Biochemist: The target is a bacterial response regulator, possibly just one domain of it. Where does our nanobody sit?

Structural biologist: On a patch made of the strand near the target's N-terminus, the end of a helix and neighbouring loops. Every structure and binding effect we discuss is computed rather than measured.

Biochemist: Here is the target: MHLTIEKENLVVKRGDEVINLTKREYELLLTLMENINVVLARDVLLNKVWGYESEVETNVVDVYIRYLRNKIDRPGEKSYIQTVRGTGYVIRS

And the starting nanobody: QVQLVESVGGLVQPGDSLRLSCAASGPFTDNAYFAWFRQVPGKEREFVSHISSSGSPNYADSVEGRFTISRDSAKRTVYLQMNTLAPEDTAAYYCAASLMLSIYIYRSSSYDSWGQGTLVTVSS

A model of the two together, with the target as the first chain:
């Protein structure tokens, strides 16, 4: 099944199933999917999704990746989002 | 829907460079995702390159390092710079677009708009 984003309507689908995300979850997923095959470091993801907010720590990225995986991943299959240990995250095509 | 017109093809020698352009028009083209595909007679359409709406590129292994995709939002044009051309690059080249972002960027079925194609011939 394929994961798609319709940016004009802020709609996320897996196949025909609409997936409801919070604003932060949507922005994180969009950032990863706009950069297919590019490993994005945690601090890059933090800046792109949360901006330069000095009180937000990089571990929030890890928390929101977990929230995303819970909502988008297929049971019994590898996650759409790969962890690159010590670095960050990537969606590969 | 996005409308696409490829502007340039040609006959070149091995080692030459050629730049293809694809003019895009229609609503929401600034948010569109673009790709180049190519097709040799008797074979299926082959993915060449993709560029996201934010400008992030991807390439097929066979062209990475030799081809560069780019976009100019002001001109609403997508380019494919093809360097170090070889006879194996001979094909009809098609510009493709989608308003939907998909993880399956390599699949022709991910794109709903297509140009008419332009022939690139690299002599053997």
């Amino acid at each position: 099944m394929h994961l798609t984003i319709e940016k004009e309507n802020l709609v996320v689908k897996r196949g025909d199933e609409v997936i409801n995300l919070t604003k932060r979850e949507y922005e994180l997923l969009l950032t990863l999917m706009e950069n297919i095959n590019v490993v994005l470091a945690r601090d890059v993801l933090l800046n792109k999704v949360w901006g330069y907010e000095s009180e937000v720590e990089t571990n929030v990225v890890d928390v929101y990746i977990r929230y995303l995986r819970n909502k988008i991943d297929r049971p019994g299959e590898k996650s759409y989002i790969q962890t690159v240990r010590g670095t960050g995250y990537v969606i590969r095509s | 829907q996005v409308q696409l017109v490829e502007s340039v093809g040609g006959l070149v020698q091995p080692g030459d460079s050629l730049r293809l352009s694809c003019a895009a028009s229609g609503p929401f083209t600034d948010n569109a995702y673009f790709a180049w595909f190519r097709q040799v007679p008797g074979k299926e359409r082959e993915f060449v390159s993709h560029i996201s709406s934010s400008g992030s590129p991807n390439y097929a292994d066979s062209v990475e390092g030799r081809f560069t995709i780019s976009r100019d939002s002001a001109k609403r044009t997508v380019y494919l710079q093809m360097n170090t051309l070889a006879p194996e690059d001979t094909a009809a080249y098609y510009c493709a677009a989608s308003l939907m972002l998909s993880i399956y960027i390599y699949r022709s079925s991910s794109y709903d708009s297509w140009g008419q194609g332009t022939l690139v011939t690299v002599s053997s």

Numbering is sequential along each chain, with no antibody scheme. Each mutant is built on the best nanobody so far, the incumbent. Where does Asn58 to His with Tyr106 to Gly land relative to the start?

Structural biologist: Below it, as predicted. In CDR2, His58 keeps the hydrogen bond to the target's Ile36 backbone but loses the one to Asn37. In CDR3, Gly106 gives up tyrosine's bond to Asn37 and most of its contact with target Ser93. Losing both links to Asn37 probably hurts, though I can't divide the blame.

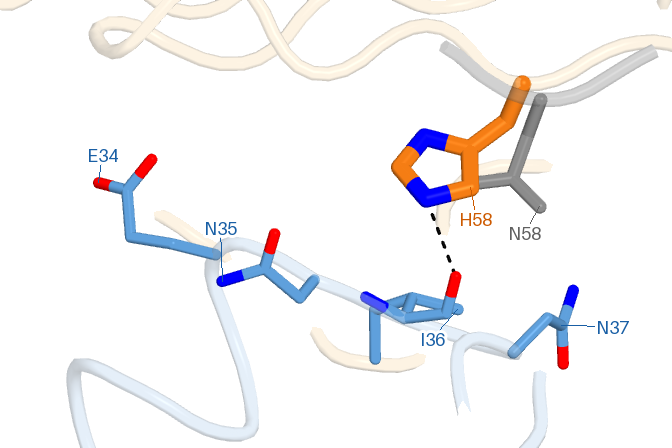
Asn58 to His near target Ile36 and Asn37, with the old side chain gray, the new one orange and target residues blue. Throughout, dashed lines are the polar contacts of just the one model drawn; some don't hold up in repeat predictions, and the text doesn't count them.

Biochemist: Quick check on Tyr104 to Gly: gain, loss or wash?

Structural biologist: A predicted gain, so it joins the incumbent. This CDR3 tyrosine lay against target Met1 and His2, hydrogen bonding to the Met1 backbone. Glycine only grazes His2, but the nanobody's Arg107 now rests against that histidine and bonds to it. Removing the ring may let the loop settle better.

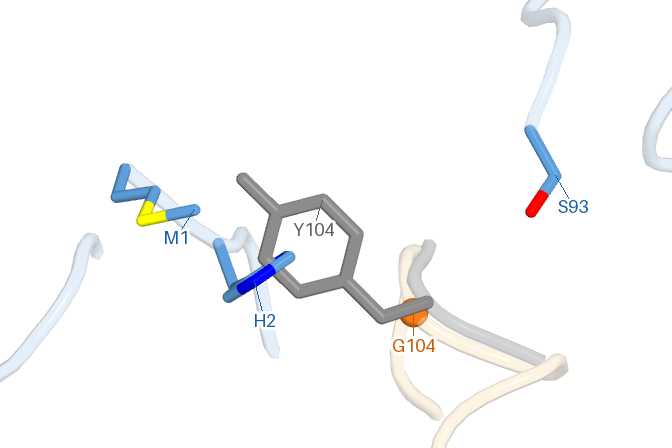
Tyr104 to Gly beside target Met1, His2 and Ser93.

Biochemist: Can I order Leu101 to Phe with Gly104 to Ser without losing binding?

Structural biologist: No, predicted binding drops. Leu101 in CDR3 nestles against target Ile5, Met33 and Glu34. Phenylalanine keeps the backbone bond to Ile5, but its ring leans on Met33 and Ile36 instead. Ser104 makes only glancing contacts, and our Arg107 no longer packs against His2. The ring may fit poorly, but it isn't tested alone.

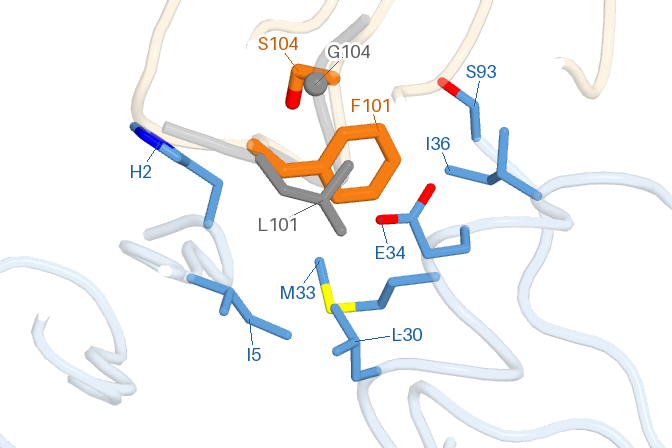
Leu101 to Phe and Gly104 to Ser, with target His2, Ile5, Met33, Glu34 and Ile36.

Biochemist: Where does Tyr33 to His with Leu99 to Met land?

Structural biologist: Below the incumbent in the predictions. Tyr33 in CDR1 both packs against and hydrogen bonds to target Lys7 and Glu34, while the shorter histidine holds no stable contact. Met99 in CDR3 reaches target Glu8, where leucine only brushed Ile5, but that apparently doesn't compensate.

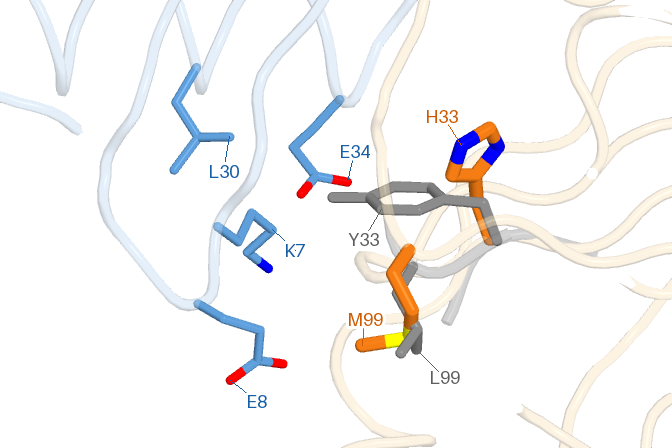
Tyr33 to His and Leu99 to Met near target Lys7, Glu8 and Glu34.

Biochemist: Tyr33 to Ile with Ser52 to Val: gain, loss or wash?

Structural biologist: A large predicted loss, with no reliable placement of the nanobody. Ser52 in CDR2 bonds to both the backbone and side chain of target Glu34. The mutations remove two hydroxyls serving that glutamate, and hydrocarbon side chains can't replace their hydrogen bonds.

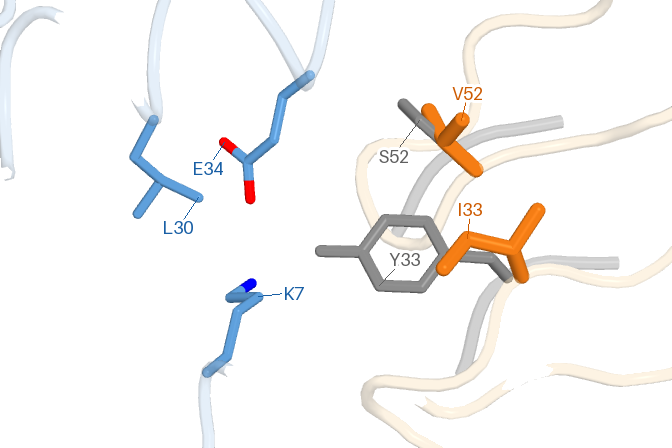
Tyr33 to Ile and Ser52 to Val near target Lys7 and Glu34.

Biochemist: Would binding survive Ser56 to Gly with Asn58 to Ile?

Structural biologist: Probably not. The prediction is far worse and the binding mode uncertain. Ser56 in CDR2 rested on target Asn35, and Asn58 bonded to Ile36 and Asn37. Glycine has no side chain to rest there and isoleucine has no amide, so either could contribute.

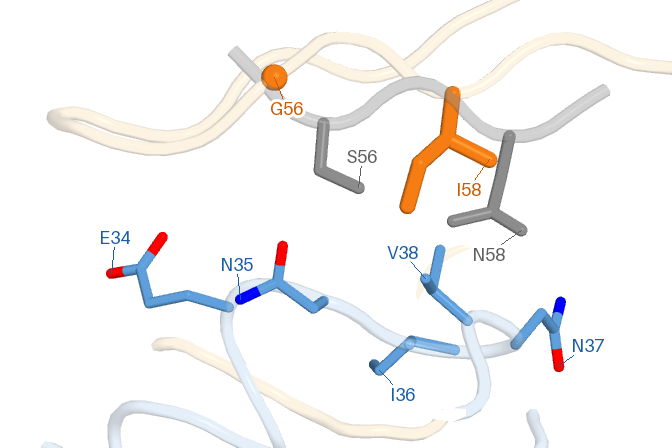
Ser56 to Gly and Asn58 to Ile near target Asn35, Ile36 and Asn37.

Biochemist: Where does Ser102 to Pro fall?

Structural biologist: Far below the incumbent, with no dependable predicted pose. The serine only skims target Leu3, Thr4 and Met33. However, its CDR3 neighbours Leu101 and Ile103 pair backbone to backbone with target Ile5 and Leu3. Proline lacks an amide hydrogen and restricts the backbone, so it plausibly disrupts that pairing.

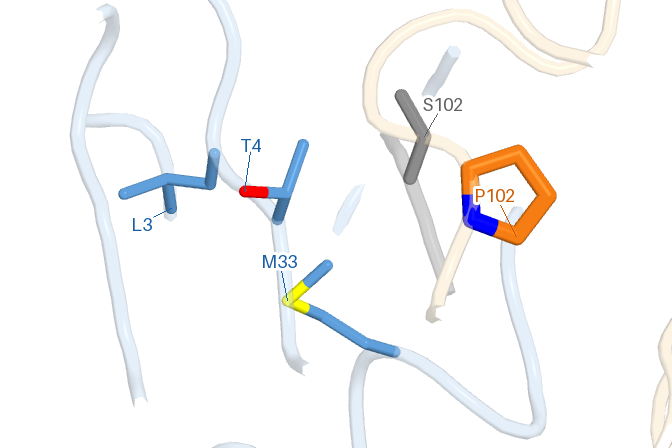
Ser102 to Pro laid onto the earlier design's pose, beside target Leu3, Thr4 and Met33.

Biochemist: Is Ser54 to Val a gain, a loss or a wash?

Structural biologist: A computed gain, and it carries forward. This CDR2 serine hydrogen bonded to target Glu34, whereas valine packs against it. With our Tyr33, Ser52 and Ser53 already supplying polar partners, covering the glutamate may be worth more than another bond.

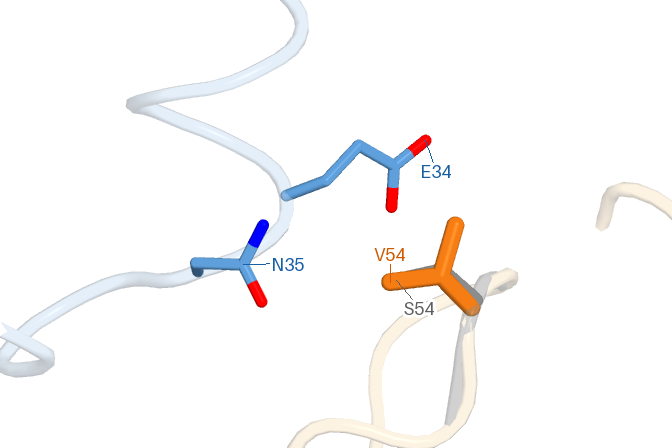
Ser54 to Val beside target Glu34 and Asn35.

Biochemist: Can I safely order Ser56 to Ala with Gly104 to Ser?

Structural biologist: Yes, binding is expected to hold steady, though the incumbent stays. Alanine rests on target Asn35 as serine did, suggesting the hydroxyl is dispensable. Ser104 adds a bond to target His2 without a net benefit. Its tolerance here casts more suspicion on Phe101 in the earlier pair.

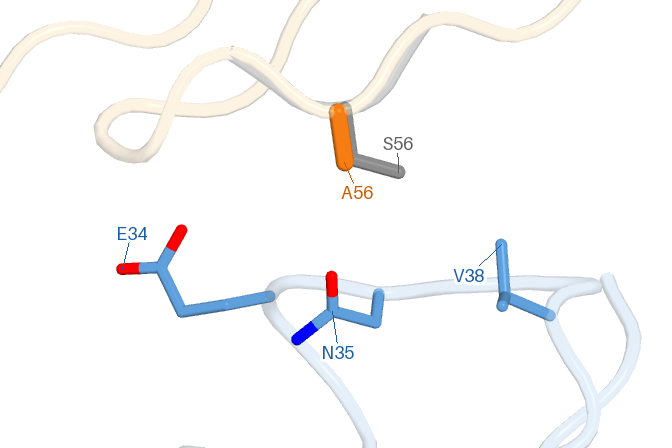
Ser56 to Ala near target Glu34, Asn35 and Val38.

Biochemist: Where does Ser52 to Asn with Asn58 to Val come out?

Structural biologist: Far lower, and the predicted complex is unreliable. Valine can't reproduce the side-chain bonds to target Ile36 and Asn37. Asparagine is polar, but may be too long for serine's place against target Glu34.

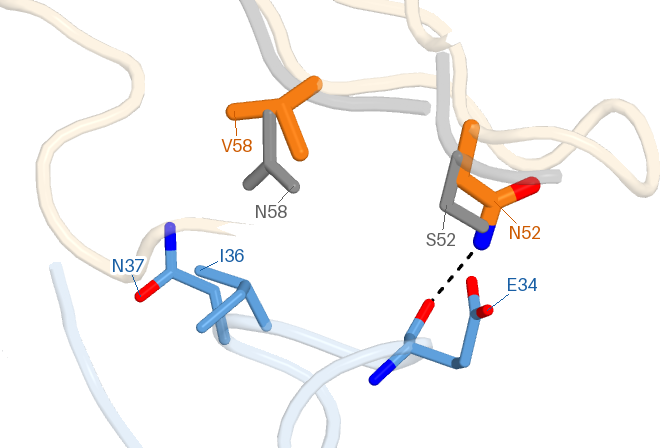
Ser52 to Asn and Asn58 to Val near target Glu34, Ile36 and Asn37.

Biochemist: And Ile103 to Gln: gain, loss or wash?

Structural biologist: A heavy predicted loss, without a trustworthy pose. Ile103 sits among target His2, Leu3, Ile36, Tyr80 and Ile91, while its backbone bonds to Leu3 and Ser93. Burying a polar amide in that largely greasy pocket is probably costly.

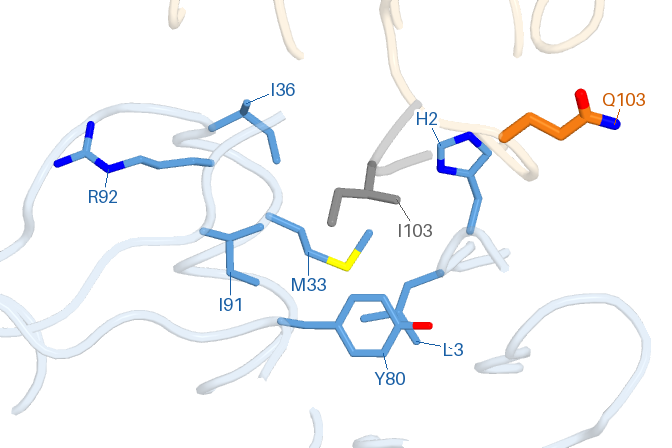
Ile103 to Gln laid onto the earlier design's pose, among target Leu3, Ile36, Tyr80 and Ile91.

Biochemist: Could I order Asn58 to Ser and keep the binding?

Structural biologist: No, it is predicted to weaken. Serine seems too short, making only faint contact with target Ile36 and Asn37 where asparagine bonded to both. This mutation stands alone, so it shows that Asn58 itself matters in the model.

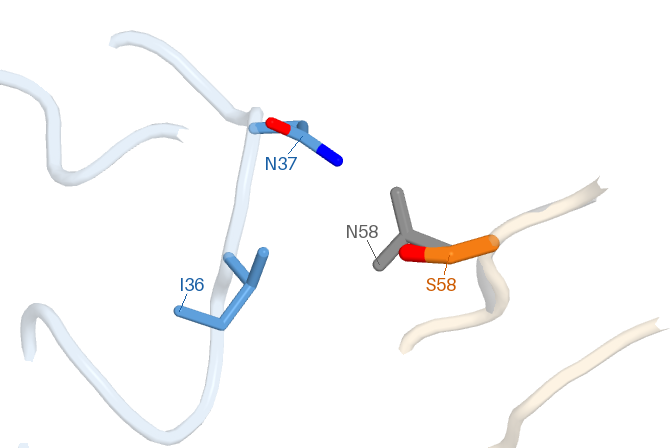
Asn58 to Ser beside target Ile36 and Asn37.

Biochemist: Where does Phe28 to Leu land against the incumbent?

Structural biologist: On par in the predictions, so we keep phenylalanine. Both side chains lie against target Glu8, suggesting this CDR1 contact doesn't need a ring.

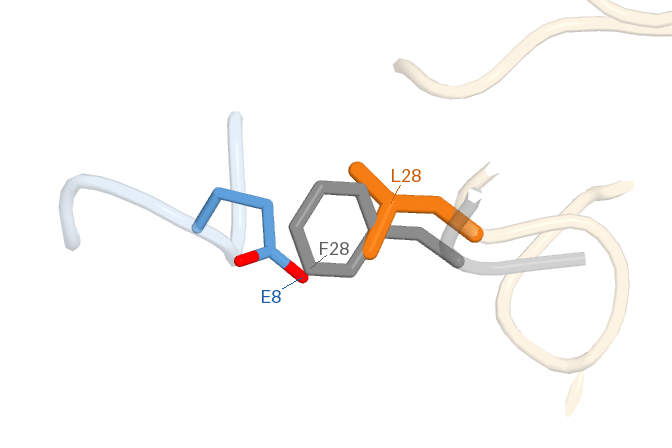
Phe28 to Leu beside target Glu8.

Biochemist: Quick check on Ser52 to Gly with Leu99 to Gln: gain, loss or wash?

Structural biologist: A modelled loss. Neither new residue holds on to the target. Leu99 had little contact to lose, but Ser52's bonds to target Glu34 vanish, and our Tyr33 and Ser53 lose their bonds to target Lys7. Ser52 may help organize that whole cluster.

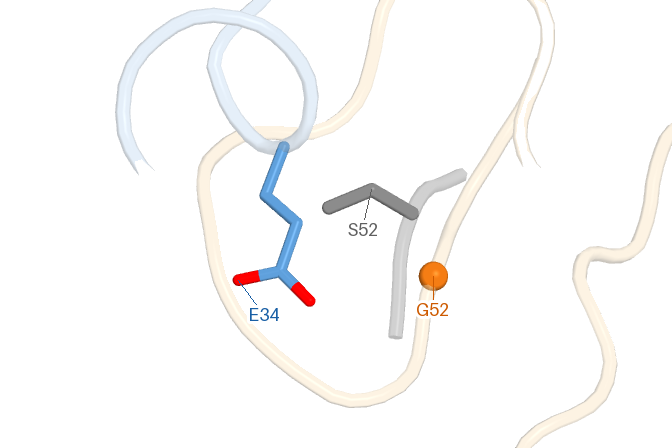
Ser52 to Gly beside target Glu34.

Biochemist: Can I order Met100 to Ile with Arg107 to Gln without losing binding?

Structural biologist: Yes, predicted binding improves, and this becomes the incumbent. Both are in CDR3. Methionine lay against target Glu6, while isoleucine lies against Thr4, and its branched shape may favor the strand pairing. Gln107 loses arginine's bond and most of its contact with target His2. The contacts don't clearly explain the gain, and neither mutation can take sole credit.

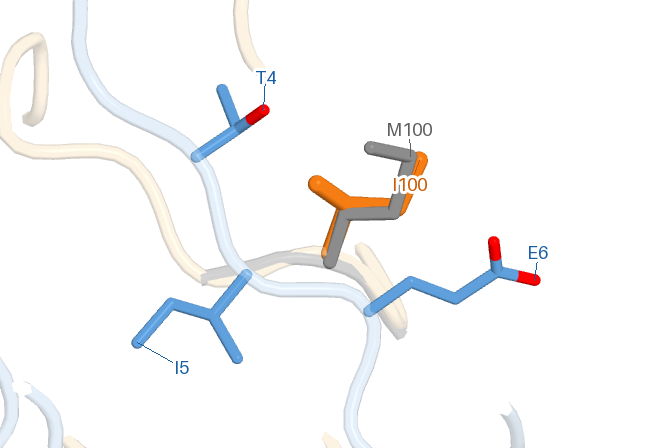
Met100 to Ile along target Thr4, Ile5 and Glu6.

Biochemist: Where does Asn31 to Ser end up?

Structural biologist: Level with the incumbent in the model, so it isn't adopted. In CDR1, the asparagine now only grazes target Lys7 and Glu8. Ser31 adds a bond to Lys7 through its backbone, with no apparent payoff.

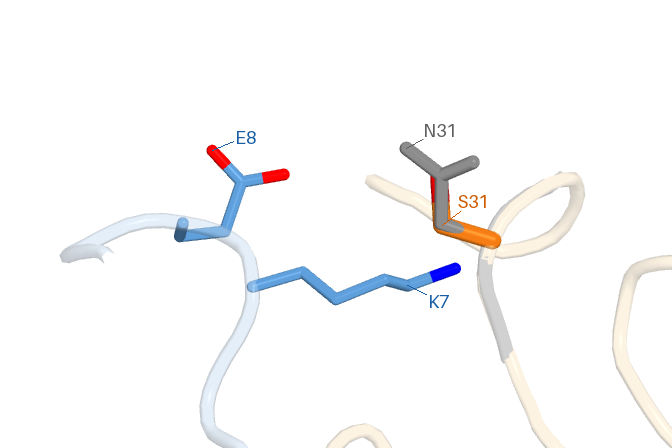
Asn31 to Ser near target Lys7 and Glu8.

Biochemist: Val54 to Ser with Gly104 to Asn: gain, loss or wash?

Structural biologist: A predicted loss. Ser54 regains its bonds to target Glu34 but gives up valine's packing, reversing an earlier gain. Asn104 just brushes target Ser93, and our Ile103 loses contact with target Met33 and Ile36. Both mutations could be responsible.

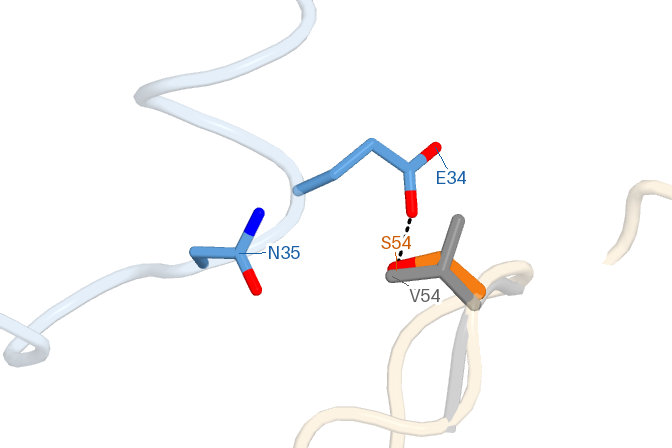
Val54 to Ser beside target Glu34 and Asn35.

Biochemist: Would binding hold if I ordered Ser53 to Asp with Ile103 to Phe?

Structural biologist: No, it is predicted to fall sharply. Ser53 in CDR2 bonded to both target Lys7 and Glu34. Aspartate forms a salt bridge with the lysine but puts negative charge beside the glutamate, and our Tyr33 loses its bonds to both. Phe103 keeps its backbone bonds but shifts from target His2 and Ile36 toward Ile91, Arg92 and Ser93. Repulsion seems a likely cause, though the larger ring may contribute.

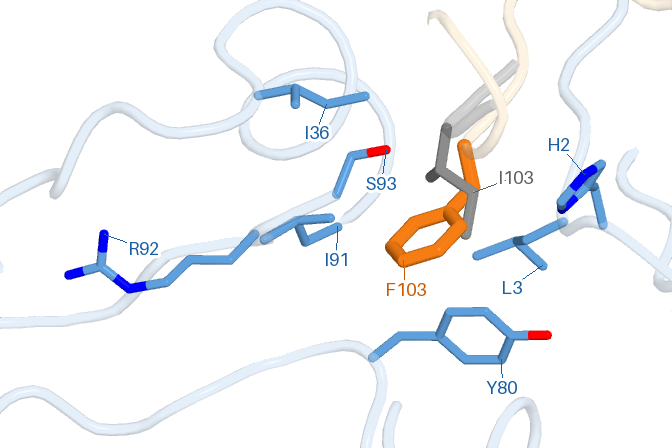
Ile103 to Phe among target Leu3, Ile36, Tyr80, Ile91 and Arg92.

Biochemist: Which design comes out best overall?

Structural biologist: The one carrying Ser54 to Val, Met100 to Ile, Tyr104 to Gly and Arg107 to Gln. It is predicted to be far better than the start, with a confidently modelled interface.

Its sequence is: QVQLVESVGGLVQPGDSLRLSCAASGPFTDNAYFAWFRQVPGKEREFVSHISSVGSPNYADSVEGRFTISRDSAKRTVYLQMNTLAPEDTAAYYCAASLILSIGIYQSSSYDSWGQGTLVTVSS

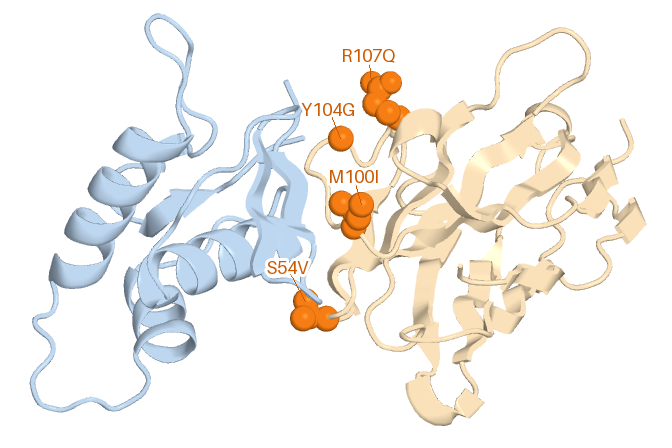
The final complex, with the target pale blue, the nanobody pale orange and side chains that differ from the start as orange spheres.

Biochemist: So what does this target want from a binder?

Structural biologist: The predictions favor a CDR3 that pairs with the target's Leu3 to Ile5 strand, with aliphatic Leu101 and Ile103 filling the hydrophobic surface around target Met33. Glycine suits nanobody position 104 better than tyrosine, and Ile100 with Gln107 is favored as a pair.

Around target Lys7 and Glu34, they favor neutral hydrogen bonders, our Tyr33, Ser52 and Ser53, with Val54 packed alongside. Our Asn58 has the reach and amide for target Ile36 and Asn37, and Tyr106 also bonds to Asn37. Nanobody positions 28, 31 and 56 appear to tolerate modest changes.

The predictions argue against proline at 102, a polar side chain at 103 and shortening Asn58. Less certainly, since those mutations come in pairs, they discourage replacing Tyr33 or Ser52, rings at 101 or 103, and negative charge beside target Glu34.